Side-chain swaps in a nanobody designed against a Spirotrichea dynein light chain

The starting design was a nanobody modelled against a helical patch and neighboring loops of a dynein light chain from Spirotrichea. All structures and binding outcomes described here were predicted by computation, not measured. Numbering is sequential along each chain.

Target sequence: MSSSDEEVKEIPLPKNRIRFSDMPKHFQDKAIRLIESASQKHKLDKDLATDIKLTLDKDPILADECGGWHVIVGKSFASAITYQTKAVLFFDLLEGTNKTFLIFKTQ

Starting design: QVQLQESGGGLVQAGGSLRLSCVASGRTSSNFIMVWFRQAPGKERKFVAAISKEYITYAESVKGRFTISRDNAKNTVHLQMNSLKPEDTAVYYCHSDDLDILGQYWGKGTQVTVSS

The binder's Ile33 in CDR1 lay against the target's helical His26 and Phe27, while Phe37, His95 and Trp106 gathered around the target's Pro60 loop. In CDR3, Asp97 formed a salt bridge with the target's Lys30, and Asp100 lay alongside its N-terminal stretch. Each round was built on the best design so far, called the reference.

The first round swapped in D100Y. The binder's Asp100 had sat against the like-charged target Glu10, sharing a backbone hydrogen bond with Ile11. The variant was predicted to keep roughly its affinity and was not adopted. Tyr100 preserved both contacts, while elsewhere the binder's Leu99 gained packing on target Arg33 and Ile33 lost Phe27. Removing the charge clash brought no net benefit, suggesting that the backbone mattered more here.

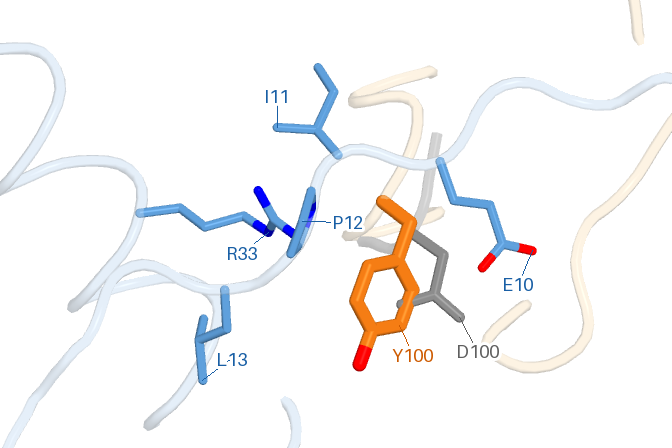
D100Y near target Glu10, Ile11 and Arg33, with the old side chain in gray, the new one in orange and target residues in blue. Here and below, any dashes link polar atoms that lie close in one sampled model; a bond that most other predictions lack is treated as absent in the text.

The second round paired L99Q/D100N in CDR3. Leu99 had rested on the target's His26, Asp29 and Lys30, and Asp100 on Glu10. With these swaps, the modelled complex was weaker, and no reliable pose emerged. Replacing leucine with a polar amide may have cost nonpolar packing on the helix, although the two swaps were not separated.

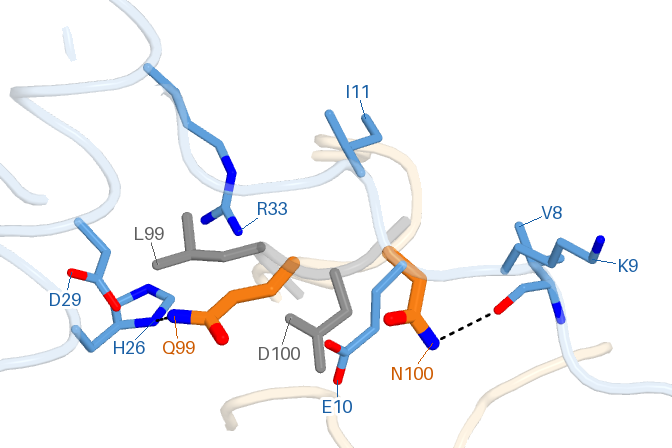
L99Q/D100N with target Glu10, Ile11, His26, Asp29 and Arg33.

Next came S29Y/D100F. Ser29 in CDR1 had only grazed the target's Glu10, against which Asp100 packed. The predicted interface was plausibly less stable, and the binder's placement became uncertain. Since the similar tyrosine had been tolerated at position 100, bulk at position 29 was the likelier, though unproven, cause.

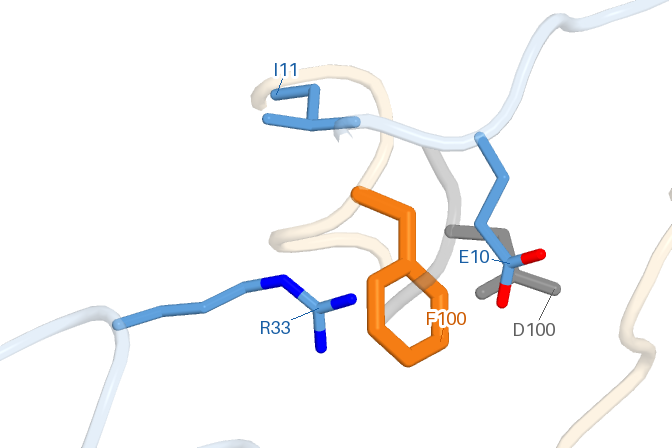
D100F with target Glu10, Ile11 and Arg33.

The fourth round tested R27K/Y55K. Arg27 in CDR1 had hydrogen-bonded to the backbone of the target's Asp5 and Glu7 and leaned on Glu6, while Tyr55 in CDR2 lay on Pro24. Set against the reference, predicted affinity came out behind, with no dependable pose. Lysine lacks arginine's spread of hydrogen-bond donors, and at position 55 it may have brought positive charge near the target's Lys25. Either could have contributed.

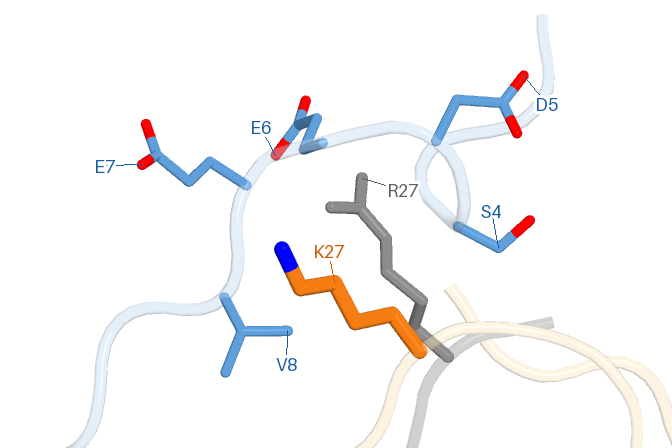
R27K with target Asp5, Glu6 and Glu7.

E54L replaced a CDR2 glutamate that had just brushed the target's Lys25. The binder bearing it was expected to engage the target less tightly than the reference, and it found no settled position. Even a loose attraction between acid and lysine may have been useful, and leucine could not supply it.

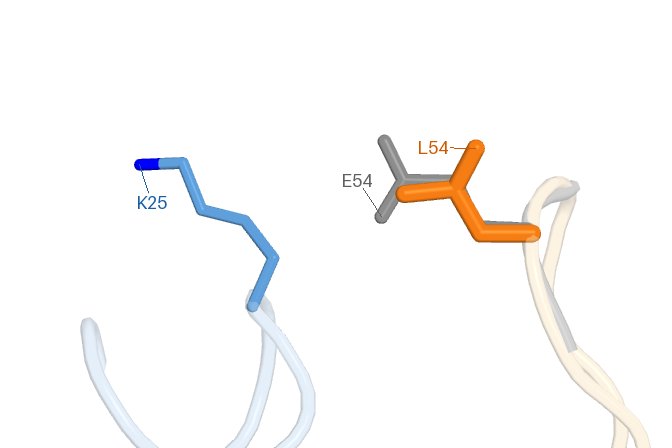
E54L laid onto the earlier design's pose, beside target Lys25.

Q104F altered a CDR3 glutamine in marginal contact with the target's Lys30, Asp59 and Pro60. The variant kept about the same computed affinity, leaving the reference unchanged. Phe104 only skimmed Lys30, so the ring apparently found little to pack against in this pose.

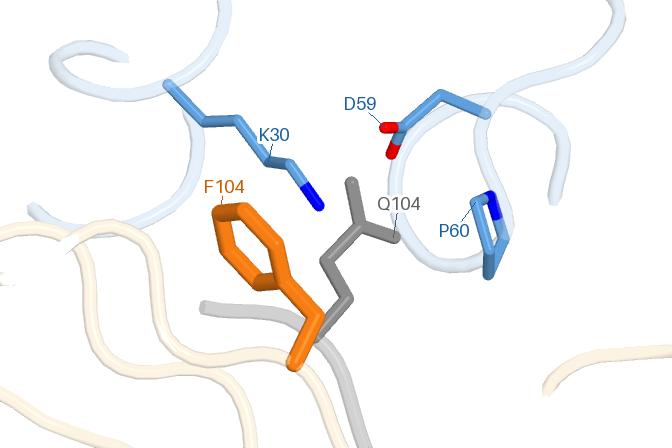
Q104F with target Lys30, Asp59 and Pro60.

The seventh round combined I33S/Q104M. Ile33 had packed against the target's His26 and Phe27, whereas Gln104 was peripheral. When these were introduced, the predicted complex was far weaker and lacked a trustworthy pose. Position 104 had already accepted a nonpolar residue, so suspicion fell mainly on serine, which is too small and polar to cover two aromatic rings.

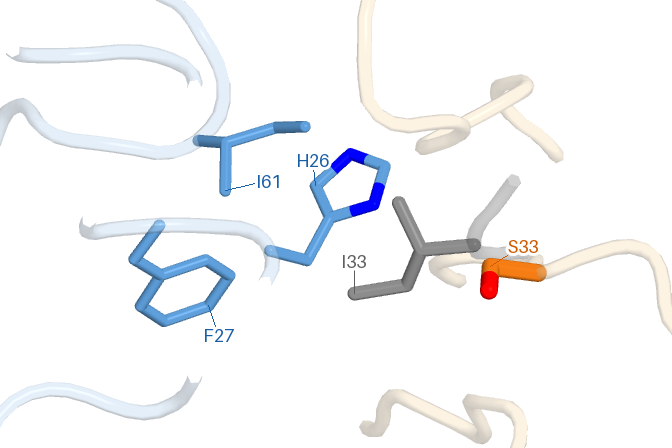
I33S laid onto the earlier design's pose, with target His26, Phe27 and Ile61.

S29T/E54H changed two binder residues at the rim, which had lightly touched the target's Glu10 and Lys25, respectively. The modelled interface was plausibly less stable, with the docking poorly defined. As with E54L, the negative charge near Lys25 was gone, a possible shared cause, although Thr29 could not be excluded.

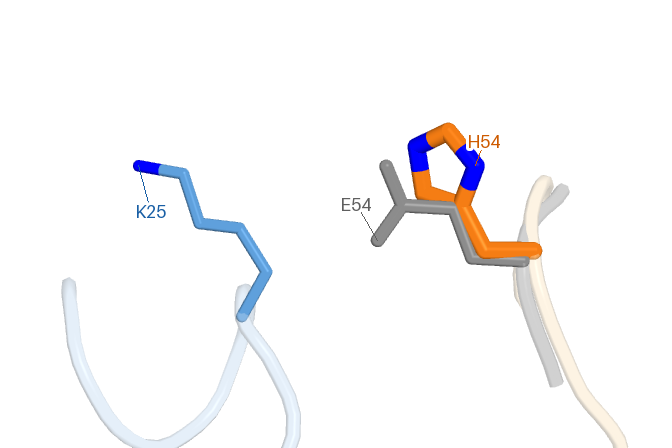
E54H laid onto the earlier design's pose, beside target Lys25.

The ninth round made F32T/I33L in CDR1. Phe32 had made only glancing contact with the target's His26, and Ile33 had covered His26 and Phe27. Predicted affinity came out ahead, and this variant became the reference. Thr32 made no consistent contact, while Leu33 held both rings and also reached the target's Ile61. Broader nonpolar packing may have helped, as may removing a little-used aromatic ring; neither swap was tested alone.

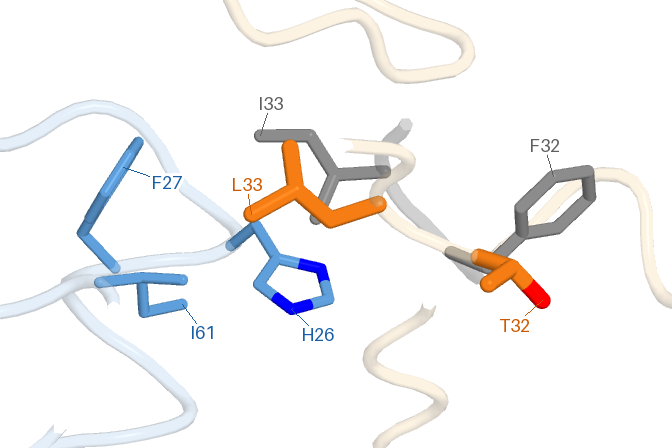
F32T/I33L with target His26, Phe27 and Ile61.

I101L changed a CDR3 isoleucine at the edge of the target's Val8 and Lys9. This binder was predicted to engage about as tightly as the reference and was set aside. Leu101 packed on Val8 and Glu10, but the binder's Lys46 lost contact with target Glu65, so the small changes may have cancelled.

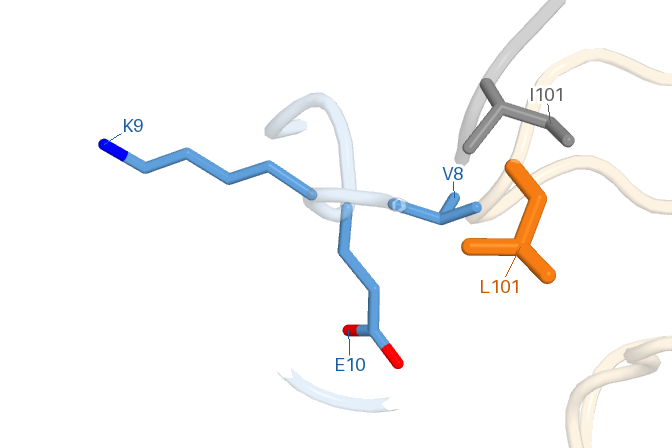
I101L with target Val8, Lys9 and Glu10.

The eleventh round introduced D97S. In the reference, the binder's Asp97 formed a salt bridge with target Lys30, hydrogen-bonded to His26 and touched Ile61. The variant lost a great deal of predicted affinity, and no convincing pose remained. Serine is shorter and uncharged, so it probably left Lys30 without a partner at the center of the interface.

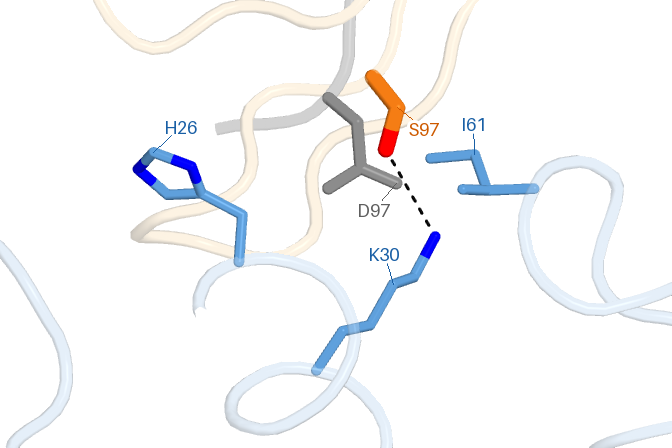
D97S with target His26, Lys30 and Ile61.

Y55E replaced the CDR2 tyrosine, which by then lay across the target's Pro24, His26 and Phe27. With this swap, the computed complex was far tighter, and it became the reference. The pose shifted, and Glu55 packed along Pro24, Lys25 and His26, hydrogen-bonding to the backbone of the latter two. Exposed backbone NH groups near the start of a helix suit a carboxylate, which could explain why glutamate helped and the earlier lysine-bearing variant did not. The binder's Ser30 also gained a hydrogen bond to target Glu10, and Val35 and Phe37 reached Ile61. In exchange, Asp97 lost its bond to His26, and Leu99 left His26 and Asp29.

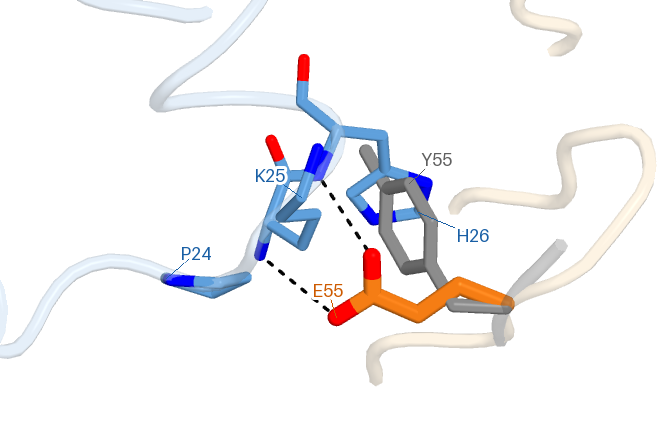
Y55E with target Pro24, Lys25 and His26, the old binder laid onto the new pose.

S30L/N31F followed in CDR1, where Ser30 had hydrogen-bonded to the target's Glu10 and Asn31 had packed against it. The resulting interface was plausibly less stable in the model. Phe31 still touched Glu10, but Leu30 merely grazed Val8, and the binder's Asp100 lost its bond to the Ile11 backbone. Added packing between Asp97 and target Ile61 apparently did not repay two lost hydrogen bonds.

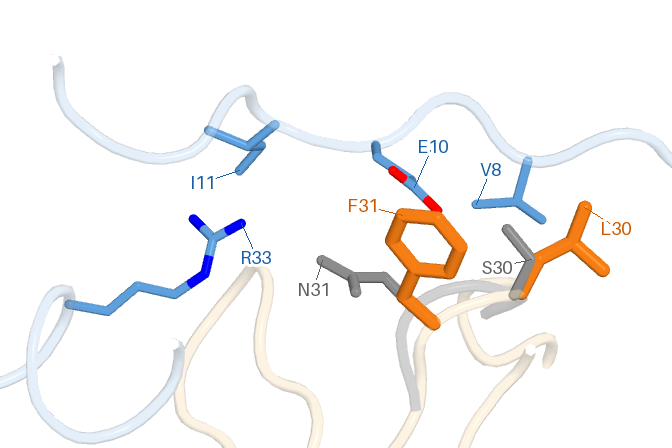
S30L/N31F with target Val8, Glu10, Ile11 and Arg33.

N31L then changed only the asparagine that lay against the target's Glu10. Its predicted affinity fell far behind that of the reference. Leu31 made no steady contact, the binder's Ser30 lost its bond to Glu10, and Asp100 let go of both Glu10 and the Ile11 backbone. The small polar asparagine seemed to help hold this stretch of the target in place, a role that neither nonpolar replacement appeared to fill.

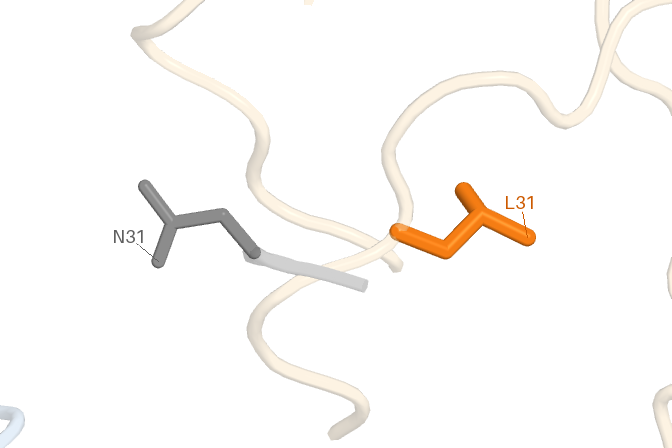
N31L, with the old binder laid onto the new pose and no target residue near enough to be drawn.

D97E lengthened the binder's acid that paired with target Lys30 and sat near the like-charged Asp59. The binder bearing it was predicted to engage far less tightly than the reference. Glu97 kept the salt bridge, stayed near Asp59 and touched Ile61, but the binder's His95 lost Ile61, Leu99 lost Lys30, and Asp100 lost its bond to Ile11. The extra methylene probably displaced CDR3. Taken with D97S, this suggested that both charge and length mattered.

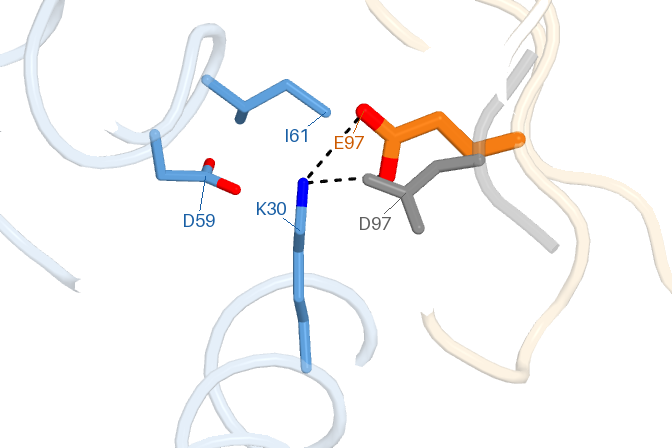
D97E with target Lys30, Asp59 and Ile61.

The sixteenth round made L33I/Q104W. In the shifted pose, Leu33 had packed only on the target's His26, while Gln104 hydrogen-bonded to Asp59 and touched Pro60. The variant gained predicted affinity and became the reference. The restored Ile33 spanned His26, Phe27 and Ile61, and Trp104 lay on Pro60 without the Asp59 bond. The binder's Asp97 and Leu99 also gained packing on target Ile61 and Arg33, respectively. Fuller nonpolar coverage was a likely reason, but the credit could not be divided between the swaps.

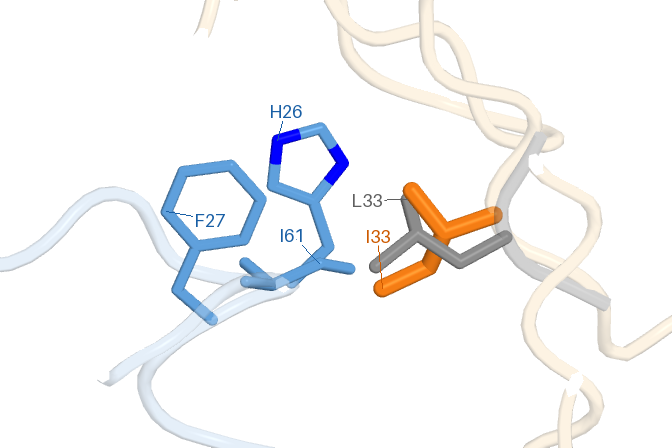
L33I with target His26, Phe27 and Ile61.

This variant was the best overall. It carried F32T/Y55E/Q104W relative to the start, was predicted to bind far better, and had a confidently modelled interface.

Final design: QVQLQESGGGLVQAGGSLRLSCVASGRTSSNTIMVWFRQAPGKERKFVAAISKEEITYAESVKGRFTISRDNAKNTVHLQMNSLKPEDTAVYYCHSDDLDILGWYWGKGTQVTVSS

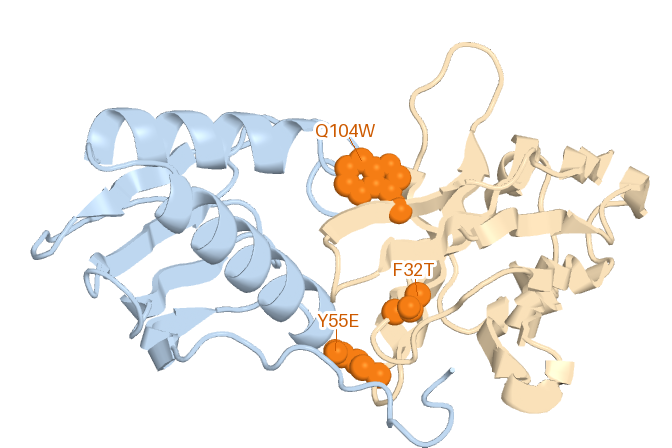
The final complex, with the target in pale blue, the binder in pale orange and side chains that differ from the start as orange spheres.

The predictions favored a binder that covered the target's His26, Phe27, Pro60 and Ile61 with nonpolar and aromatic side chains. That meant isoleucine or leucine at binder position 33, supported by Val35, Phe37, Phe47, His95, Trp104 and Trp106, with Leu99 and Leu102 further along the helix. Around this core, they favored precisely placed acids: Glu55 at the backbone of target Lys25 and His26, and the short Asp97 against Lys30. The target's Glu10 was best met by the polar Ser30 and Asn31, with Lys53 supplying a salt bridge and Asp100 bonding to the neighboring Ile11 backbone. The changes to avoid were altering the length or charge of Asp97, placing bulky nonpolar residues at positions 30 and 31, and removing the acid at 54. On the less direct evidence of paired swaps, the predictions also disfavored polar residues at 33 and 99.